# Designing a minibinder against Q56419

The target is the protein with UniProt accession Q56419.

Target sequence: MEGRTLEEVQEEVFKRHGVLVPKKELEDLAKALEEAGLLLTEKVEARLKEEEEKLKRERPMRLAGLSYPEGEREARAFLEAFRASYPGEGEEARVLLMPHLEPSRVPEVYGAALAALEKTPPPERIYLVGVAHRPLKEKAAALPVPFQTPFGPALPDLPALQALDALLPFELFNTPLAFREEHSLELPLFFLKGRFPEARVLPLLVARRSPELGEALKVVLRDFPGLLVLAVDLSHVGPRFGDTPLTRTLAEEARRRDLGFLERLAEGEPEAALAFLGANPTRIDGVEVVASLLPLLRERKGKVLAHRLDLEAPTLSAVGAGTLVL

Starting binder sequence: GDLIERLEELAEEVIRYLKEHGEEELAREIEEQIKDIIEALKSGDTESAIEILTELAETIARVLHRLGAPEELVQKVAILIYDVARALGMSPEQIYEIAKRFLRAIER

A model of the two together, with the target as the first chain:
Amino acid sequence: MEGRTLEEVQEEVFKRHGVLVPKKELEDLAKALEEAGLLLTEKVEARLKEEEEKLKRERPMRLAGLSYPEGEREARAFLEAFRASYPGEGEEARVLLMPHLEPSRVPEVYGAALAALEKTPPPERIYLVGVAHRPLKEKAAALPVPFQTPFGPALPDLPALQALDALLPFELFNTPLAFREEHSLELPLFFLKGRFPEARVLPLLVARRSPELGEALKVVLRDFPGLLVLAVDLSHVGPRFGDTPLTRTLAEEARRRDLGFLERLAEGEPEAALAFLGANPTRIDGVEVVASLLPLLRERKGKVLAHRLDLEAPTLSAVGAGTLVL
Amino acid sequence: GDLIERLEELAEEVIRYLKEHGEEELAREIEEQIKDIIEALKSGDTESAIEILTELAETIARVLHRLGAPEELVQKVAILIYDVARALGMSPEQIYEIAKRFLRAIER
Repeated sequence: MEGRTLEEVQEEVFKRHGVLVPKKELEDLAKALEEAGLLLTEKVEARLKEEEEKLKRERPMRLAGLSYPEGEREARAFLEAFRASYPGEGEEARVLLMPHLEPSRVPEVYGAALAALEKTPPPERIYLVGVAHRPLKEKAAALPVPFQTPFGPALPDLPALQALDALLPFELFNTPLAFREEHSLELPLFFLKGRFPEARVLPLLVARRSPELGEALKVVLRDFPGLLVLAVDLSHVGPRFGDTPLTRTLAEEARRRDLGFLERLAEGEPEAALAFLGANPTRIDGVEVVASLLPLLRERKGKVLAHRLDLEAPTLSAVGAGTLVL
Repeated sequence: GDLIERLEELAEEVIRYLKEHGEEELAREIEEQIKDIIEALKSGDTESAIEILTELAETIARVLHRLGAPEELVQKVAILIYDVARALGMSPEQIYEIAKRFLRAIER
């Protein structure tokens, strides 16, 4: 019905069904549909407003009992099992890149992150930068409230968040609803809070490239030292992501692309890493995060600890995940 | 309007905690500093109000740390200080400085 006149609709009905519907009947129908749509919109808006008010107090667990255990004791055993799935040694991280993919799909990649955290002195705070899967009102956002975990609440670092907000040309605290179901923060946070129970958190989302965020974080991190965590997934390939079915060749290409990206980041060359990906931004989930944080990644050398291209045979699709320390 | 209310709320939160912990002289000192901010605002001396707030923020943080204040109170106080700083029209650099001083005092 978009952009059609009532006369055009009337004519189409006549052509298809041989019935001339009076213009008044079409007008009455259009009014009834508009009224029904307005009422539905009001109910949705009221519910969203209610959820938004709840999020101004705390961010509850959404994935407990689904992606990780709800109980604290079981959650600790879960962490130990994930650490055990990675037989290697970690490296101290000042910057950690880790996935936000379902943990059971890539256990050794999360285990590598835990191994890195074992070598990392407990930070005062963690700058946790995820990928916004819902629109933000600005390029980036934060939610300055406790995030619930099985290990207790992850408390926000309010002074550091406020310092960051003061340096940005936009309001940092701008889209609470975007955090409601955001797994790119919740899944990494489970592992981070389990390892660093006393650390405060800056829960940040990037929707679009924000050079301003990277410059502001560089200043804030100098005065408010902490662990920077990029909670990003890598290649997304196959029909589940709007691509052709995954083949062995496409899988090898995706793996090579992921590793080439991570290796260039590990050399302290984030611009080269982005250029290596070319003009295919739908292939790596966290490109906007890396592109925003260039000042924090330049000339910082490190090591790729793990990578997996997680194959989804039923969907002929795959998602890459990696662990990088810088 | 809202600035005075936020200042009074900041005072109430901090003074109540200090009195509960036997720090009545310090509570009076903080109350006086808040009155000084209000007096500076009445005279149009925003610069003095900003200077007093900056020192007050650091003092409050140091005291809350010394007394082992619960994290919930520290967070609430940080919010109130930030709200006051913004309502005063402080520059981004001035707000950043308050946040930095507060954090350093609460972390030692």

Every structure and binding outcome here is computed, and none is measured.

## 1. Leu103→Met

Would you agree that Leu103→Met makes a better binder than the starting design? It does, by a large predicted margin. The starting binder has no reliable placement on the target, whereas Met103, in binder helix 5, rests against target Pro159 and Phe224. Flexible methionine may fit where branched leucine cannot. This variant becomes the working design.

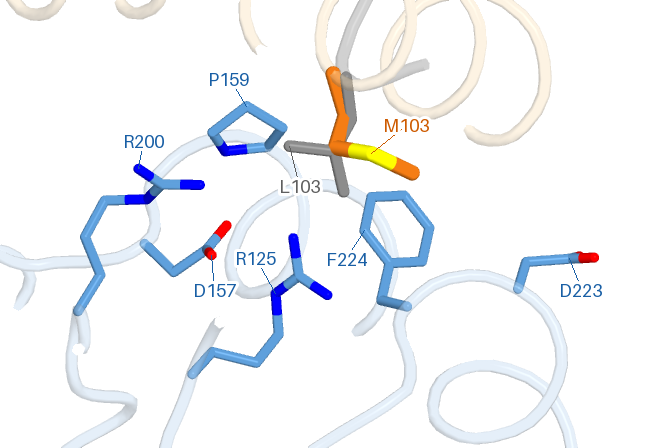
Binder Leu103→Met, with the old side chain in gray, the new one in orange, and target residues including Pro159 and Phe224 in blue. Dashes in these pictures mark polar contacts in a single prediction; only those that persist from model to model count as bonds in the text.

## 2. Glu71→Arg and Gln75→Trp

Do Glu71→Arg and Gln75→Trp send binding up, down or nowhere? Far down, in the prediction, so neither is kept. In binder helix 4, Glu71 lay against target Leu155, and Gln75 against target Pro156 and Leu158. With both replaced, the binder no longer docks convincingly. The charge reversal, the bulky ring or both could be responsible.

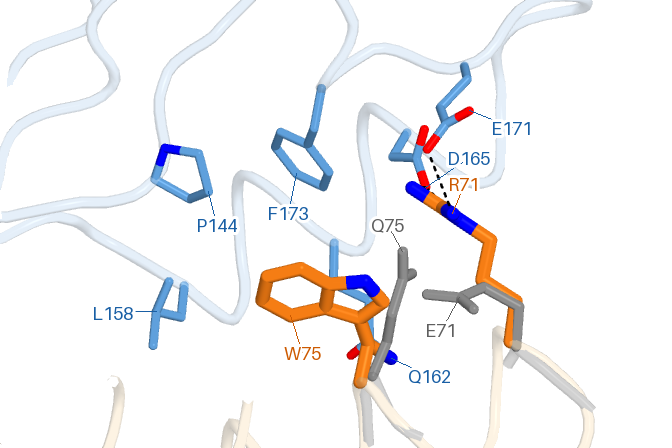
Binder Gln75→Trp and Glu71→Arg near target Leu158, Gln162 and Phe173, with the old binder laid onto the new pose.

## 3. Glu107→Lys

Where does Glu107→Lys land relative to the working design? Below it in predicted binding. Binder Glu107, in helix 5, forms salt bridges with target Arg125 and Arg200, although acidic target Glu124 and Asp157 are close. Lysine pairs with Glu124 but gives up the arginines, which appear to matter more. Glu107 stays.

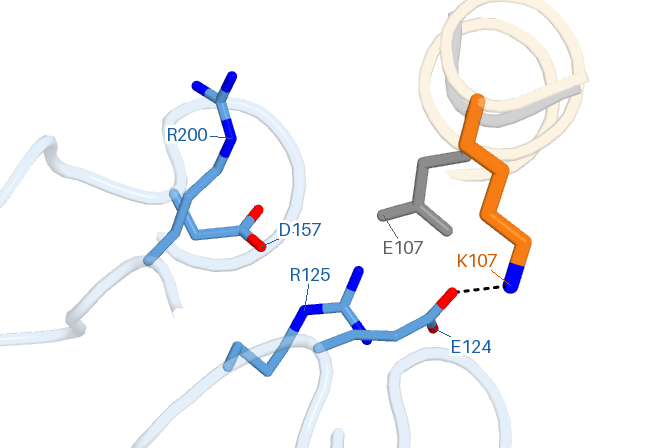
Binder Glu107→Lys among target Glu124, Arg125, Asp157 and Arg200.

## 4. Met103→Gly

Can you order Met103→Gly without worrying about losing binding? Yes, binding is expected to improve. Glycine only grazes target Pro159 and Phe224, and binder Tyr96 and Lys100 lose contact with that phenylalanine. However, binder Tyr82 and Ala99 gain contacts with target Gln162, and binder Arg104 forms a salt bridge with target Asp223. Removing bulk may let the helices settle differently. Gly103 is carried forward.

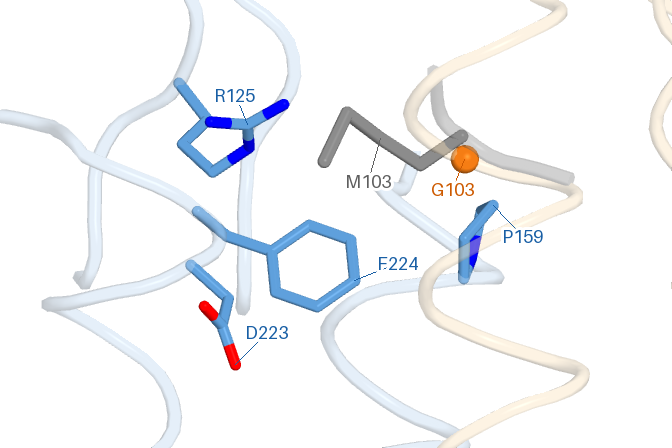
Binder Met103→Gly beside target Pro159, Asp223 and Phe224.

## 5. Ile95→Ala and Gly103→Ala

Do Ile95→Ala and Gly103→Ala strengthen binding? No, modelled binding gets far weaker, and both are dropped. Binder Ile95, in helix 5, leaned on target Ala166, but alanine finds no lasting partner. The binder adopts a different pose, with its Ala103 brushing target residues Ala166 through Pro169. Losing isoleucine may remove an anchor, though this variant does not isolate it.

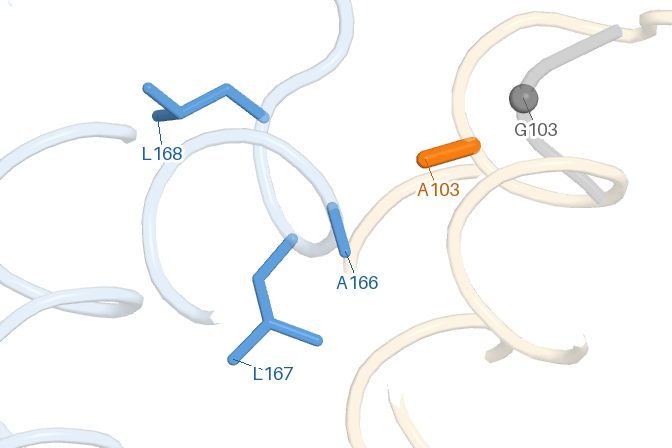
Binder Gly103→Ala near target Ala166, Leu167 and Leu168, with the old binder laid onto the new pose.

## 6. Ala78→Gly, Ile79→Trp and Gly103→Ala

Is it fair to claim that Ala78→Gly, Ile79→Trp and Gly103→Ala improve the binder? No, predicted binding is about equal. In binder helix 4, Gly78 loses alanine's contact with target Leu158, while Trp79 keeps that partner and also reaches target Pro144 and Phe173. Binder Ala103 meets target Pro159 and Phe224 more fully. Gains and losses may cancel, and the working design stands.

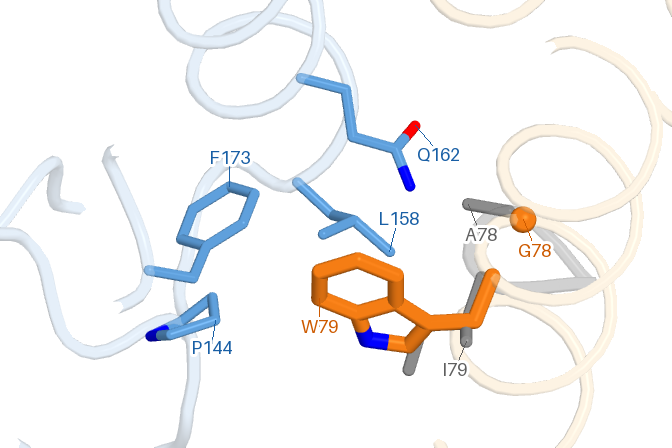
Binder Ile79→Trp and Ala78→Gly with target Pro144, Leu158, Gln162 and Phe173.

## 7. Ala78→His, Tyr82→Lys and Arg104→Lys

Up, down or flat: what do Ala78→His, Tyr82→Lys and Arg104→Lys do to binding? It goes sharply down in the model, so none is kept. Binder His78 adds contact with target Pro159. Binder Lys82 forms salt bridges with target Asp165 and Glu171 but loses tyrosine's hold on target Gln162, while binder Lys104 loses arginine's bridge to target Asp223. The new charge pairs apparently cannot repay the losses.

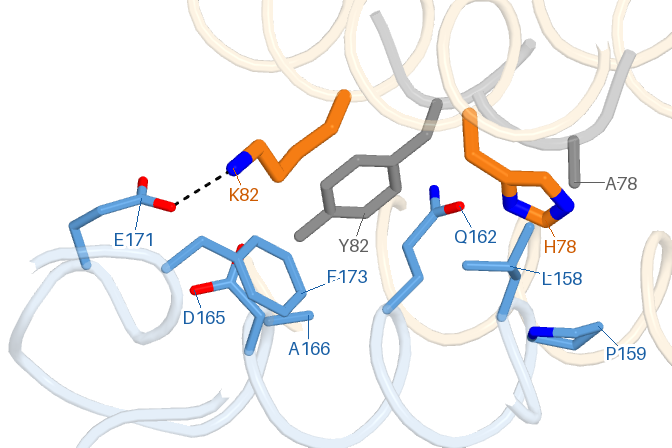
Binder Tyr82→Lys and Ala78→His near target Pro159, Gln162, Asp165 and Glu171.

## 8. Ile79→Trp, Asp83→Met and Gly103→Ala

Where do Ile79→Trp, Asp83→Met and Gly103→Ala leave the binder? Below the working design in computed binding, so they are discarded. Binder Trp79 and Ala103 repeat their contacts from variant 6, and binder position 83 has no steady partner before or after. Binder Tyr82 loses its hydrogen bond to the backbone of target Gln162, which might contribute.

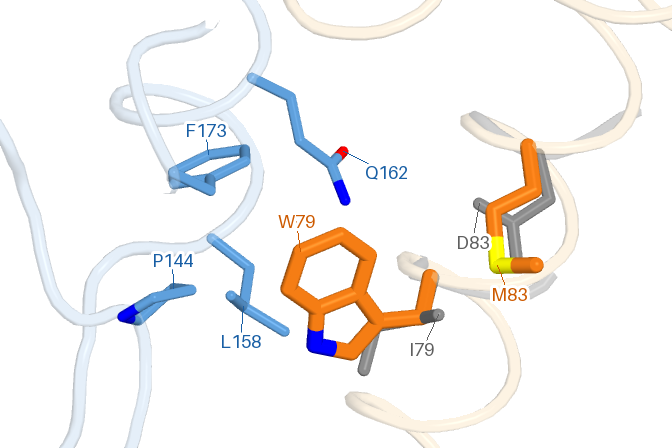
Binder Ile79→Trp and Asp83→Met with target Pro144, Leu158 and Phe173.

## 9. Tyr82→Phe, Arg86→Lys, Glu93→Arg, Lys100→Leu and Gly103→Ala

Is it safe to order Tyr82→Phe, Arg86→Lys, Glu93→Arg, Lys100→Leu and Gly103→Ala together? Yes, predicted binding improves slightly, and all five enter the working design.

In binder helix 4, Phe82 gives up tyrosine's hydrogen bonds and lies against target Pro159 and Gln162. Binder Lys86 keeps the salt bridge to target Asp165, loses the one to Glu171 and hydrogen-bonds to Gln162. In binder helix 5, Leu100 trades a salt bridge with target Asp223 for contact with target Phe224, Ala103 nestles against target Pro159 and Phe224, and Arg93, like the glutamate before it, has no steady partner. Better nonpolar contact may explain the gain, but no single replacement can take credit.

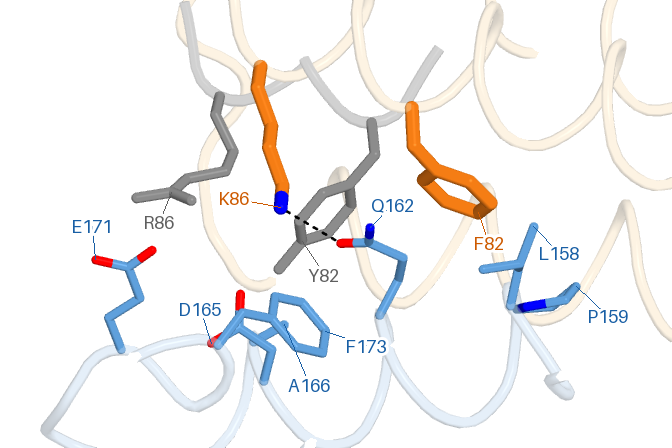
Binder Tyr82→Phe and Arg86→Lys near target Pro159, Gln162, Asp165 and Glu171.

## 10. Ala78→Ser and Ile79→Trp

Does pairing Ala78→Ser with Ile79→Trp tighten binding? No, it is predicted to be far weaker, and the pair is dropped. Both binder positions still touch target Leu158, and Trp79 adds target Pro144. The contacts do not explain so large a fall.

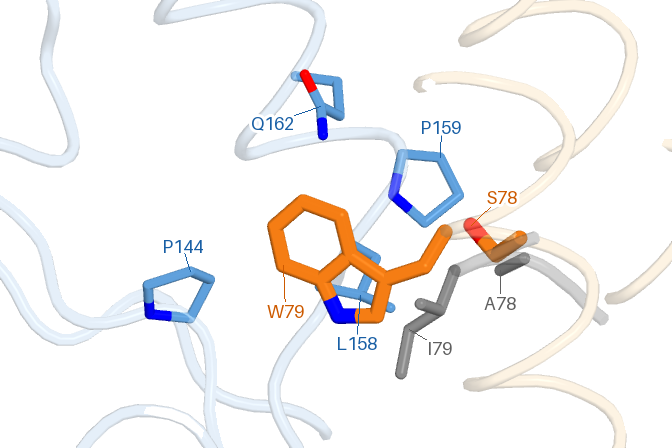
Binder Ile79→Trp and Ala78→Ser beside target Pro144 and Leu158.

## 11. Ala99→Ser

Suppose someone says Ala99→Ser beats the working design: should you agree? No, the two are about equal in predicted binding. Either side chain, in binder helix 5, sits against target Pro159 and Ala163, so a small hydroxyl seems tolerated, even though binder Lys86 loses its bonds to target Gln162 and Asp165. Ala99 stays.

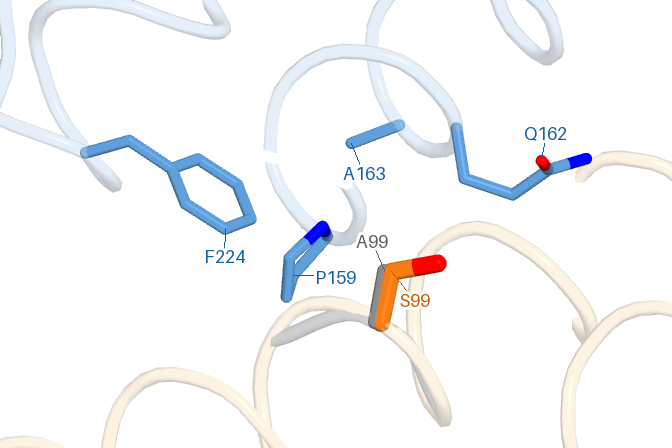
Binder Ala99→Ser with target Pro159, Gln162, Ala163 and Phe224.

## 12. Ala85→Leu and Leu100→Lys

Does binding rise, fall or stay flat with Ala85→Leu and Leu100→Lys? It falls steeply in the prediction, and neither is kept. Binder Lys100 retains leucine's contacts and restores the salt bridge to target Asp223. Binder position 85 has no steady target contact either way, yet nearby Phe82 loses touch with target Pro159. The larger Leu85 might disturb the binder's own packing, but the cause is unresolved.

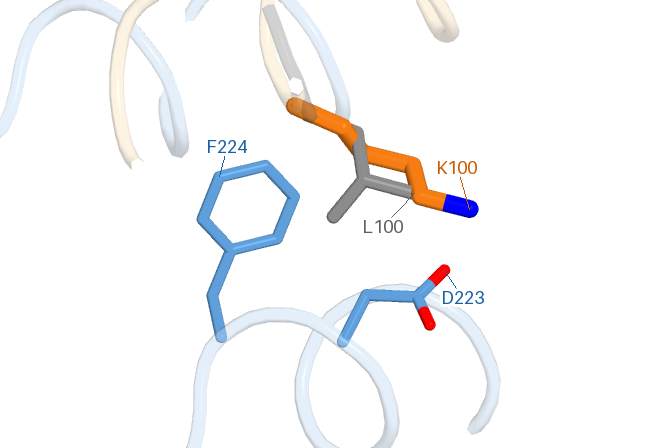
Binder Leu100→Lys beside target Asp223 and Phe224.

## 13. Glu72→Phe, Ile79→Trp and Leu100→Lys

How does a variant with Glu72→Phe, Ile79→Trp and Leu100→Lys rank against the working design? Lower in modelled binding, so it is set aside. Binder position 72 has no lasting partner as either residue, and Trp79 touches only target Leu158, as isoleucine did. Binder Lys100 loses target Phe224, and binder Gln75 loses target Leu158. Reduced packing may account for the drop.

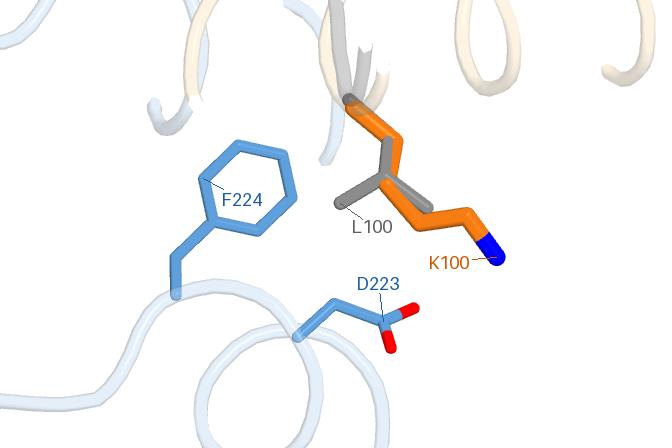
Binder Leu100→Lys with target Asp223 and Phe224.

## 14. Ala78→Ser, Phe82→Tyr and Ala103→Ser

Could you order Ala78→Ser, Phe82→Tyr and Ala103→Ser without sacrificing binding? Yes, it is expected to hold steady. Binder Ser78 adds hydrogen bonding to target Gln162, binder Tyr82 leaves target Pro159 and hydrogen-bonds to target Asp165, and binder Ser103 keeps alanine's contacts. Binder Gln75 and Lys86 lose hydrogen bonds, perhaps offsetting the gains. The working design is unchanged.

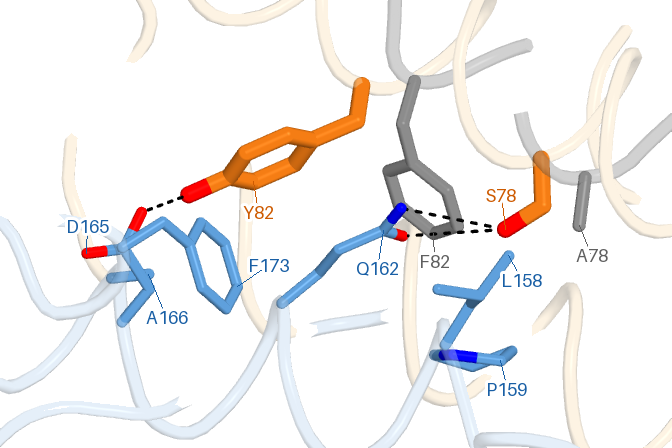
Binder Phe82→Tyr and Ala78→Ser near target Leu158, Pro159, Gln162 and Asp165.

## What this target wants from a binder

The best design is variant 9, predicted to bind far better than the start. Relative to that start, it carries Tyr82→Phe, Arg86→Lys, Glu93→Arg, Lys100→Leu and Leu103→Ala.

Final binder sequence: GDLIERLEELAEEVIRYLKEHGEEELAREIEEQIKDIIEALKSGDTESAIEILTELAETIARVLHRLGAPEELVQKVAILIFDVAKALGMSPRQIYEIALRFARAIER

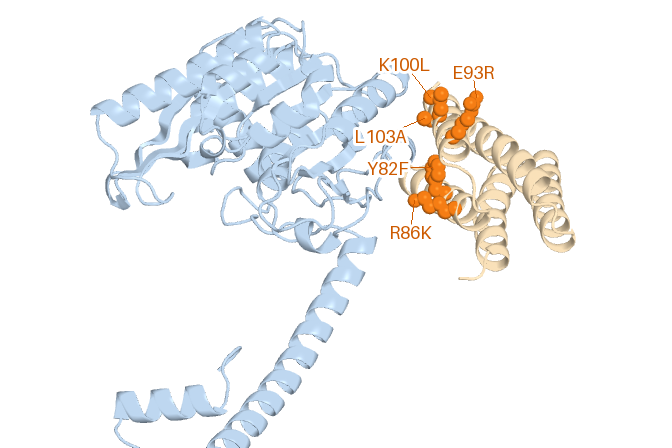
The final complex, with the target in pale blue, the binder in pale orange and the side chains that differ from the start as orange spheres.

The predictions favor two helices covering a largely nonpolar patch. In binder helix 4, Glu71 and Gln75 meet the target loop around Leu155, Ala78 and Ile79 cover target Leu158, and an aromatic ring at 82 lies against target Gln162. In binder helix 5, hydrophobic Ile95 meets target Ala166, while Tyr96 and Leu100 cover target Phe224.

Small side chains suit binder positions 99 and 103, which face target Pro159. Among the charged contacts, binder Lys86 pairs with target Asp165, and an acidic residue is favored at binder position 107, opposite target Arg125 and Arg200.

In the binder, the predictions argue most directly against leucine at 103 and lysine at 107. With less certainty, because the replacements came in groups, they discourage shrinking Ile95, combining Arg71 with Trp75, putting lysine at 82 or enlarging Ala85. Tryptophan at 79 can reach more of the target, yet no variant carrying it improves predicted binding.